# Editing a nanobody against a Costars domain-containing protein

The starting design is a 114-residue nanobody (VHH) that sits against a loop-rich patch of a Costars domain-containing protein from Ditrysia, using all three CDRs and part of its framework. All structures and outcomes here are computed predictions, and real binding may differ.

Target sequence: MFLVSLLFKTIIKQRPIPGSMTEYRGAEAQARVCTEMKELCEIIHDYGKTPSKSLLPPELKDATKVISFGELFTIYTVISDKLVGILLRTRKHQLTFFEGEVLFQKRDDDVPVFLMQPIDDIREYCNNKALQARRSVSPMPN

Starting binder sequence: QVQLQESGGGLVQAGGSLRLSCAASGSISSSFDVGWYRQAPGKQREFVAISWGSITAYAGSVKGRFTISRDNAKNTVYLQMNSLEPEDTAVYYCNVDEGGRGYWGQGTQVTVSA

In silico complex, binder last:
Amino acid sequence: MFLVSLLFKTIIKQRPIPGSMTEYRGAEAQARVCTEMKELCEIIHDYGKTPSKSLLPPELKDATKVISFGELFTIYTVISDKLVGILLRTRKHQLTFFEGEVLFQKRDDDVPVFLMQPIDDIREYCNNKALQARRSVSPMPN
Amino acid sequence: QVQLQESGGGLVQAGGSLRLSCAASGSISSSFDVGWYRQAPGKQREFVAISWGSITAYAGSVKGRFTISRDNAKNTVYLQMNSLEPEDTAVYYCNVDEGGRGYWGQGTQVTVSA
């Protein structure tokens, strides 16, 4: 179990300045979230271990990679509350799986995070979602 | 080819502890992934603990109470079970993946009395 509490406590959460409530800003924020989900999944793919298939329980049969939350946090050098928020979104979209309502640094460092689809499928999904979000505020020129 | 033999099961009172062992023999490399599964009568087999190298996963019902470990010199996998509850009663199976092939032990019975 690794403790990253010192670096975590010095990281300042960067929140976008509350911008205008225009639909264009909302669509761009949704597209950025999709890109962030893709990038997080790419990190899990690149640094995670391929789990042995014979050891995967049926509910995890489609898992393609596994990484501990602690290791993922160490690799992901941004603030931890951004990582957890992005992880929760990837789980909601069935791109990742992990147990627990939320994850806390230290307490949950040894919680496994699974990538639940092949990375190329995740890229396609996230890219299409980002495009879809931008198009939902048509008629902006491409 | 790999053969697995579990041991260490038995009858224990609630709140007690047991340590299961799984001895691996045969043609086994120094690197393999390991797991423990359990099956109560009339229920589906469920995972208990899995180790892929340094990464471990535990079923939510056992997290904090059970610990998977191994002794590579003895080719033996362990499951330390603390704070046992009657719902932990099951046959416990060792599972090893070596070279992409899965191997299972015959199981050891654990019975936790109230």

Numbering is sequential along each chain. In the binder's CDR1, D33 forms a salt bridge with target K49 and a hydrogen bond with target S52. Binder D33, I50, N95 and D97 surround target L55, whose backbone is hydrogen-bonded to framework Y37. Binder D97 also bonds to target S54, while binder F47 and I50 rest against target P57. In CDR2, W52 spans target K49, P51, L56, V66 and F114, and binder I55 meets the target strand at V66 and I67.

## 1. V96→Y + G102→Y

Carrying V96→Y + G102→Y, the binder is predicted to interact with the target far more weakly than the starting design does. Both CDR3 positions begin at the margin of the interface, V96 grazing target L55 and G102 grazing target S54. The variant has no reliable modelled pose. The tyrosines may crowd the loop, but neither can be blamed individually. The starting design remains the running best.

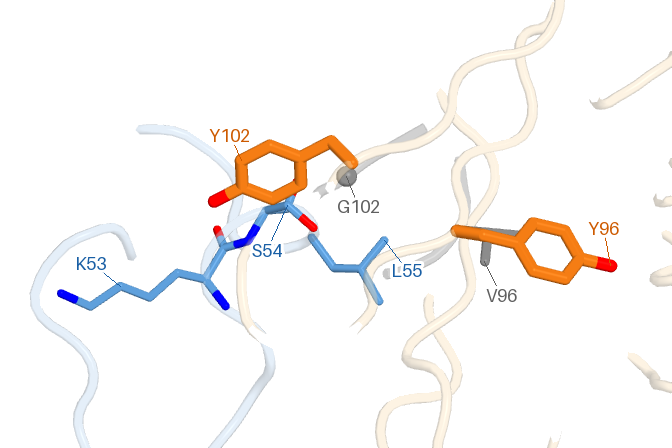
V96→Y + G102→Y laid onto the earlier pose, with old side chains in gray, new ones in orange and target K53, S54 and L55 in blue. Dashes in these pictures mark polar contacts in a single prediction; the description keeps to bonds found in a majority of the models.

## 2. V34→A + G102→P

The modelled grip of the V34→A + G102→P variant on the target tightens. In CDR3, P102 rests against target S54, which glycine hardly reaches, while A34 in CDR1 stays as marginal to target L55 as valine. Proline adds contact surface and may stiffen the loop, although its effect is not separated from that of alanine. Both edits enter the running best.

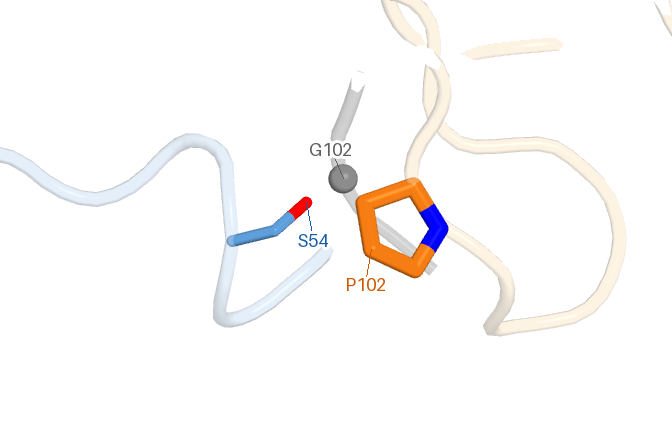
G102→P beside target S54.

## 3. D33→M + A57→Y

In the D33→M + A57→Y variant, predicted recognition of the target is poorer. Binder M33 still touches target S52 and L55 but loses the salt bridge to K49 and the hydrogen bonds to S52. In CDR2, where alanine only skims target P112, Y57 reaches target P57, L60, F97, E99, P112 and F114 and bonds to E59. Binder I50 and W52 shed some contacts, though W52 gains target T50. The lost polar bonds may outweigh the added surface, and the pair is dropped.

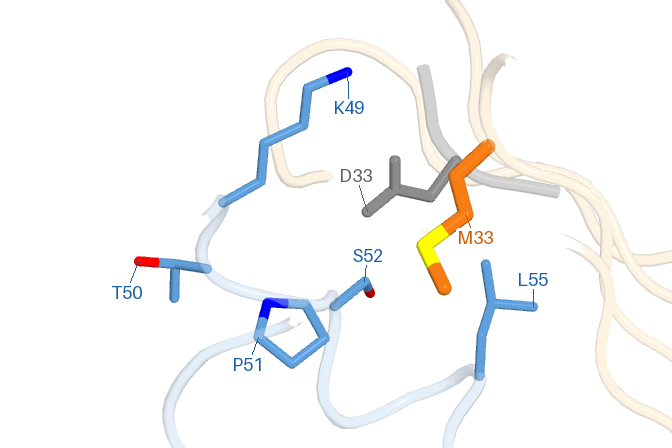
D33→M with target K49, S52 and L55.

## 4. G35→S + P102→V

Predicted binding with G35→S + P102→V worsens sharply. In the running best, G35 of CDR1 lies at the edge of target L55 and binder P102 leans on target S54. The variant cannot be placed with confidence. Serine may lack room, or valine may release a backbone shape that proline holds. Neither edit is kept.

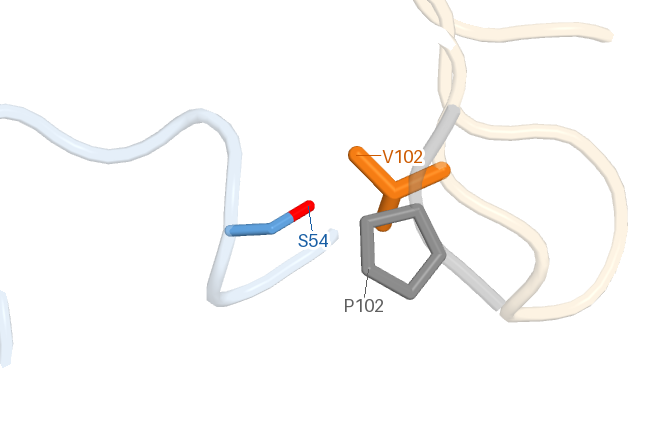
P102→V beside target S54.

## 5. I50→W + W52→D

The I50→W + W52→D variant's computed affinity is lower than that of the running best. In CDR2, W50 keeps target L55 and exchanges P57 for P51 and L56, while D52 gives up the broad tryptophan footprint and only brushes target K49. New hydrogen bonds join binder Y37 to the target L56 backbone and binder S54 to target K49. However, binder D33 loses its salt bridge and its contact with target L55, which may contribute to the decline. The running best is unchanged.

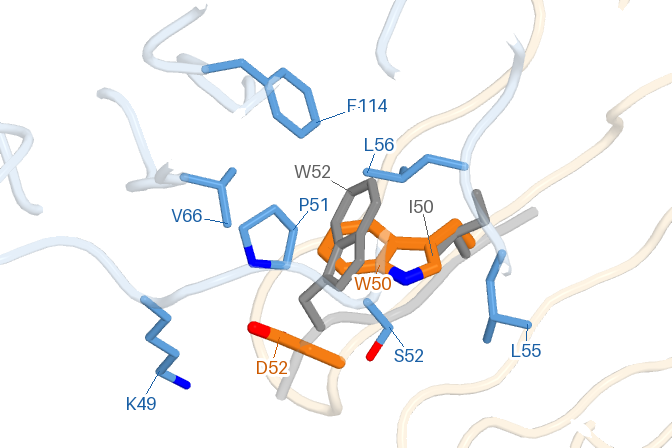
I50→W + W52→D among target K49, P51, L55, L56, V66 and F114.

## 6. G35→S + Y58→W

Carrying G35→S + Y58→W, the binder forms a much weaker predicted interaction than the running best. Beforehand, binder G35 has only a glancing contact with target L55, as does Y58 of CDR2 with target E99. No dependable pose emerges for the variant. G35→S also features in trial 4, which makes it a suspect, but neither trial isolates it. Both edits are discarded.

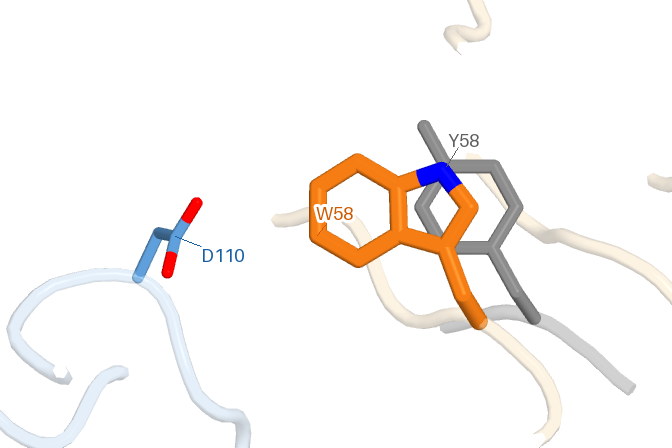
Y58→W near target D110.

## 7. I50→E + I55→L

The predicted grip of the I50→E + I55→L variant loosens greatly. These CDR2 isoleucines cover nonpolar surface, I50 on target L55 and P57, and I55 on target V66, I67 and P112. The variant's placement is too uncertain to assign contacts. Burying a glutamate charge against leucine and proline is a plausible cost, though the altered branching at binder position 55 could also matter. Both isoleucines stay.

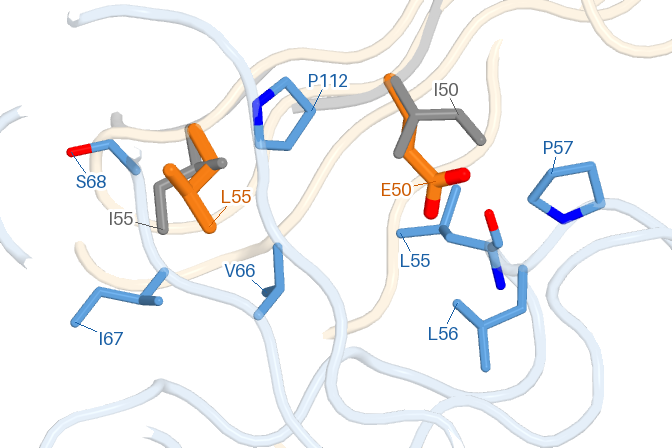
I50→E + I55→L laid onto the earlier pose, with target L55, P57, V66, I67 and P112.

## 8. A57→Y

In the A57→Y variant, modelled recognition of the target is far better. Where binder A57 scarcely reaches target P112, tyrosine lies against target P57, L60, E99, P112 and F114. Its ring appears to fill a largely hydrophobic patch that a methyl group leaves uncovered. This variant differs from that of trial 3 only in keeping binder D33, so the earlier decline traces to D33→M. A57→Y joins the running best.

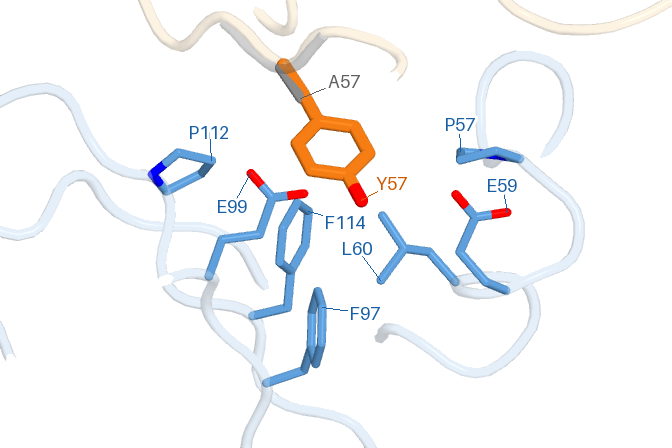
A57→Y with target P57, L60, E99, P112 and F114.

## 9. D33→M + W52→L

Predicted binding with D33→M + W52→L holds at about the same level. Binder M33 again lacks the polar bonds to target K49 and S52, and simply touches P51 and S52. Binder L52 retains only target P51 from the wide tryptophan footprint. Elsewhere, binder Y37 bonds to the target L56 backbone, Y57 gains target F97, and I50 loses target P57. Since D33→M is costly alongside tryptophan, leucine seems to compensate for it. The pair is not adopted.

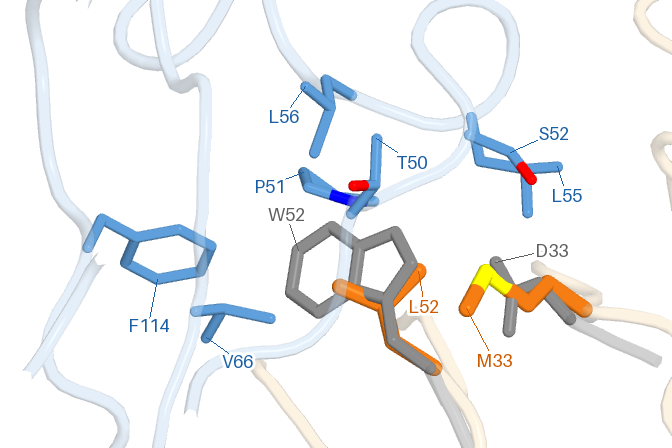
D33→M + W52→L with target P51, S52, L55, L56, V66 and F114.

## 10. D33→E + Y57→F

Compared with the running best, the D33→E + Y57→F variant has a lower expected affinity. Binder E33 keeps the hydrogen bonds to target S52 but not the salt bridge to K49, suggesting that the longer side chain misplaces the charge. Binder F57, lacking the hydroxyl, covers most of the tyrosine patch but misses target P57. Binder W52 also loses target K49 and L56. Either edit could be responsible, and neither is kept.

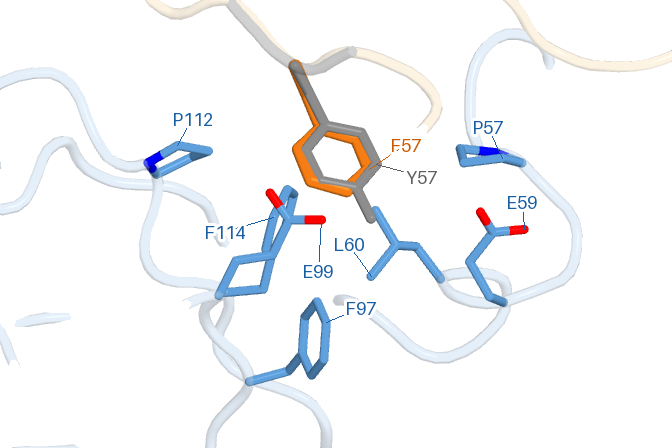
Y57→F with target P57, E59, L60, E99, P112 and F114.

## 11. W52→F + Y57→A

With W52→F + Y57→A, the binder's computed interaction is weaker than that of the running best. Binder F52 touches target K49, P51, S52 and L56 but no longer L55, V66 or F114, and binder A57 only grazes target P112 and F114. Binder D33 and I50 also lose contacts. Undoing the gain of trial 8 is the likeliest cause, leaving the effect of phenylalanine unresolved. The running best stands.

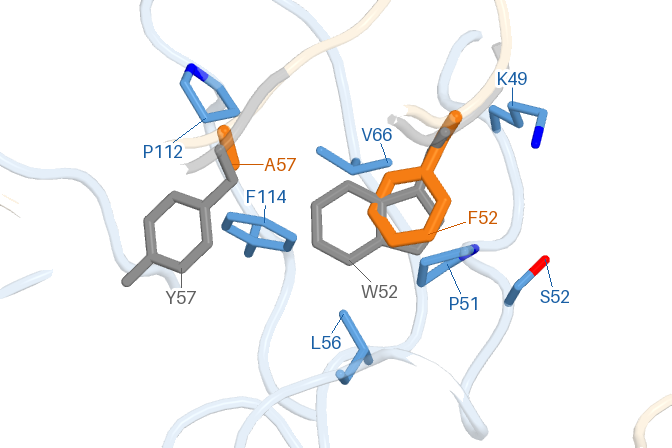
W52→F + Y57→A with target K49, P51, L56, P112 and F114.

## 12. Y57→I + N95→Y

The modelled grip of the Y57→I + N95→Y variant loosens markedly. Beforehand, binder Y57 covers the patch around target P112 and F114, and N95 of CDR3 sits against target L55. No trustworthy pose is found afterwards. Isoleucine may be too short to replace the ring, and tyrosine too large for the space beside target L55. Both edits are set aside.

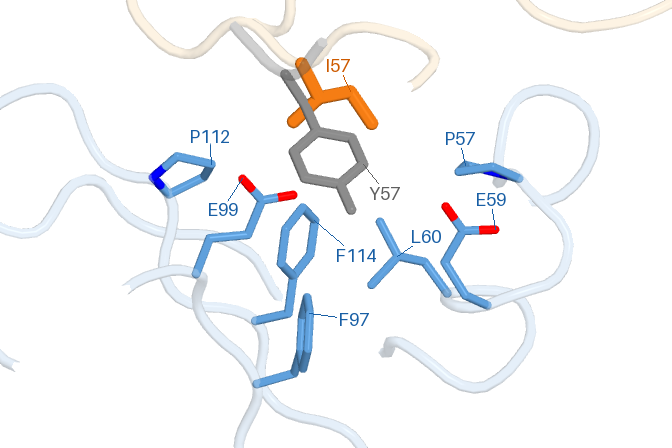
Y57→I with target P57, L60, F97, P112 and F114.

## 13. F32→Y

In the F32→Y variant, predicted recognition of the target is essentially unchanged. Neither ring at this CDR1 position makes lasting contact with the target, so the added hydroxyl has no evident partner there. Binder P102 loses its contact with target S54 at no apparent cost. The running best stays as it is.

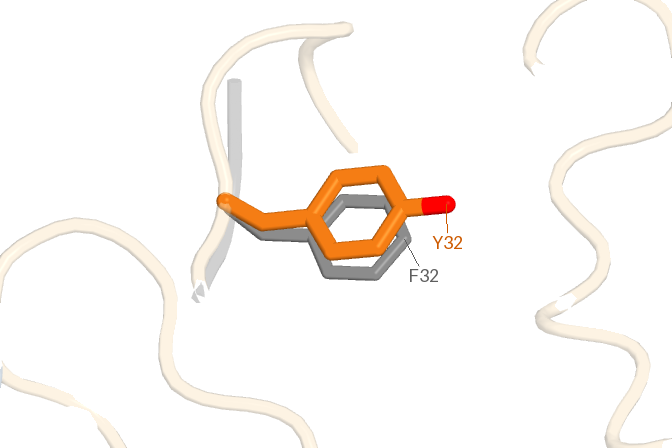
F32→Y, with no target residue near enough to be drawn.

## 14. D97→Y

Computed binding with D97→Y worsens. In CDR3, D97 hydrogen-bonds to target S52 and S54 and touches L55. Tyrosine lies against both serines without bonding to them, and binder D33 also loses part of its hold on target S52, including the backbone bond. A compact carboxylate appears to suit these hydroxyl-bearing residues better than a bulky ring. Aspartate is retained.

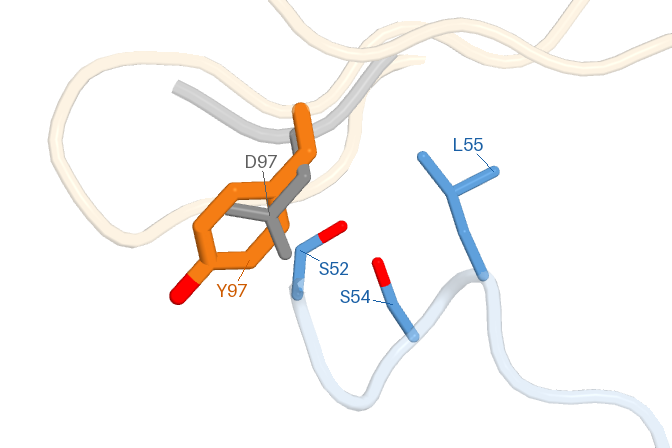
D97→Y with target S52, S54 and L55.

## 15. A34→I

The A34→I variant's predicted affinity is about the same as that of the running best. Isoleucine at this CDR1 position only skims target L55, as alanine and valine do. This tolerance suggests that the gain in trial 2 owes more to proline, without proving it. Alanine stays.

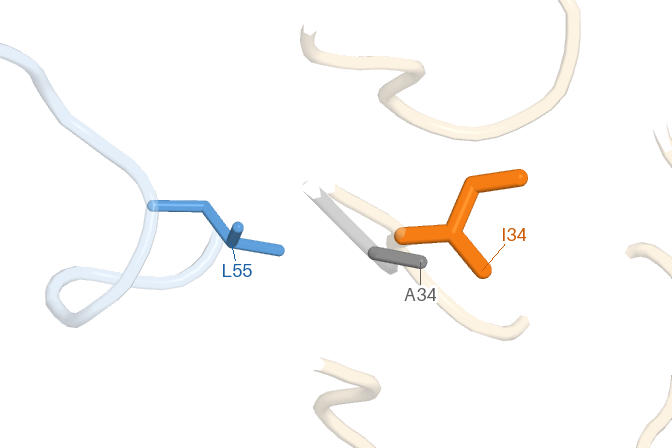
A34→I near target L55.

## 16. F32→Y + W52→L

Carrying F32→Y + W52→L, the binder is predicted to interact more strongly than the running best. Binder Y32 has no stable target contact, and L52 keeps target P51 while giving up K49, L55, L56, V66 and F114. Binder Y57 gains target F97 and a hydrogen bond to E59, while binder I50 loses target P57.

Because F32→Y alone is neutral, the comparison points to W52→L, in agreement with trial 9. Leucine's own contacts do not explain the gain, but it may let CDR2 settle more favorably around binder Y57. Both edits are carried forward.

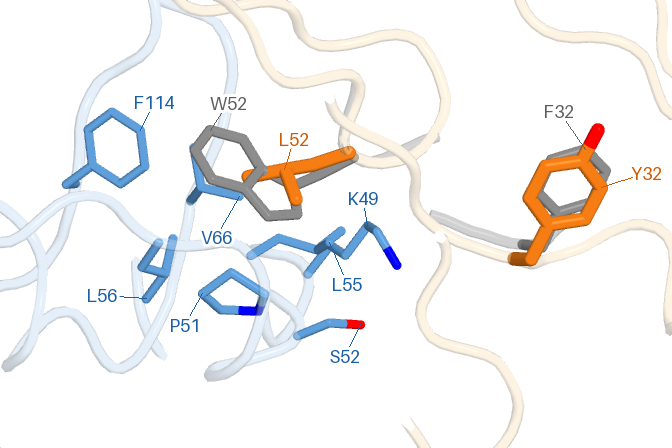
F32→Y + W52→L with target K49, P51, L55, L56, V66 and F114.

## 17. D33→E + G53→L

The expected grip of the D33→E + G53→L variant loosens. In CDR2, L53 presses against target K49, which glycine hardly meets. Binder E33 still bonds to target S52 but loses the K49 salt bridge and the close fit against S52 and L55. The echo of trial 10 suggests that glutamate is too long here, although leucine may also obstruct the lysine. Neither edit is kept.

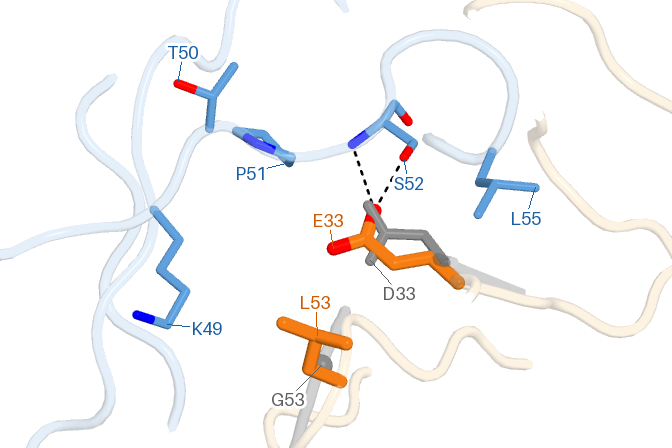
D33→E + G53→L with target K49, S52 and L55.

## 18. D33→T + Y57→K

In the D33→T + Y57→K variant, predicted recognition is far poorer. No pose is reliable enough to show new contacts. Threonine lacks the charge that pairs binder D33 with target K49, and lysine would put a charge where binder Y57 covers target L60, F97, P112 and F114. Both changes plausibly hurt, despite the nearby target acids E59 and E99, and both are dropped.

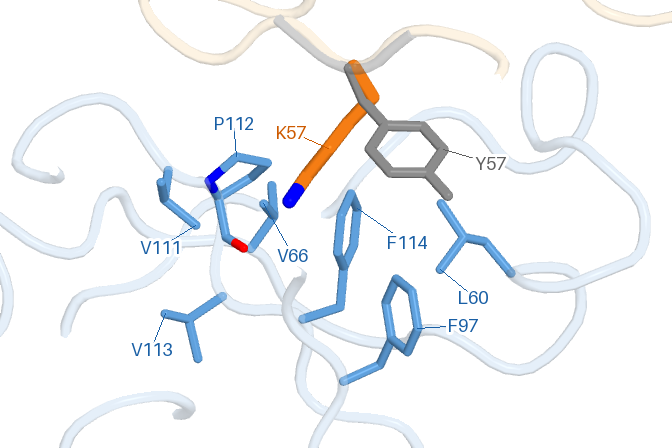
Y57→K laid onto the earlier pose, with target L60, F97, P112 and F114.

## The resulting design and what the target favors

The overall best is the trial 16 design, which carries F32→Y + V34→A + W52→L + A57→Y + G102→P. It is predicted to bind far better than the start, and its interface is modelled with confidence.

Final binder sequence: QVQLQESGGGLVQAGGSLRLSCAASGSISSSYDAGWYRQAPGKQREFVAISLGSITYYAGSVKGRFTISRDNAKNTVYLQMNSLEPEDTAVYYCNVDEGGRPYWGQGTQVTVSA

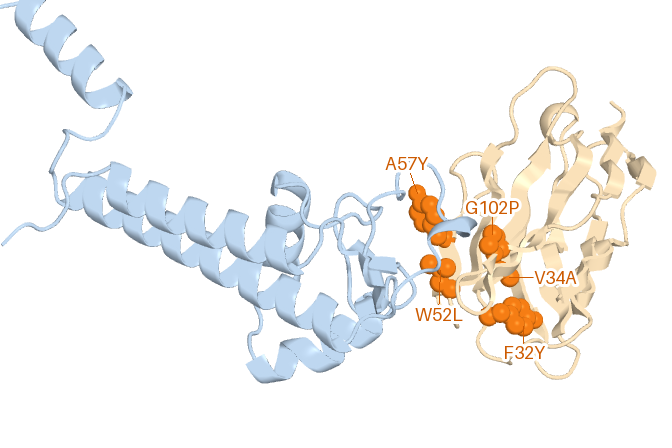
The whole final complex, with the target in pale blue, the binder in pale orange and side chains that differ from the start as orange spheres.

The predictions favor short acidic side chains facing the target's polar residues: binder D33 for target K49 and S52, and binder D97 for target S52 and S54. They also favor tyrosine at binder position 57, the clearest single gain, where the ring covers target P57, L60, F97, E99, P112 and F114 and a hydrogen bond reaches E59.

Around these anchors, leucine is preferred to tryptophan at binder position 52, despite touching less of the target. The favored design keeps nonpolar F47, I50 and I55 against target P57, L55 and the V66 strand, respectively, with binder N95 beside target L55 and P102 beside target S54. Framework Y37 bonds to the backbone of target L55 and L56, and framework K63 forms a salt bridge with target E99. Binder positions 32 and 34 tolerate the substitutions tried.

The predictions argue against methionine at binder position 33 and tyrosine at 97. With less certainty, because the edits come in pairs, they also disfavor glutamate or threonine at 33, replacing the tyrosine at 57, acids at 50 or 52, serine at 35, and bulky rings at CDR3 positions 95, 96 and 102.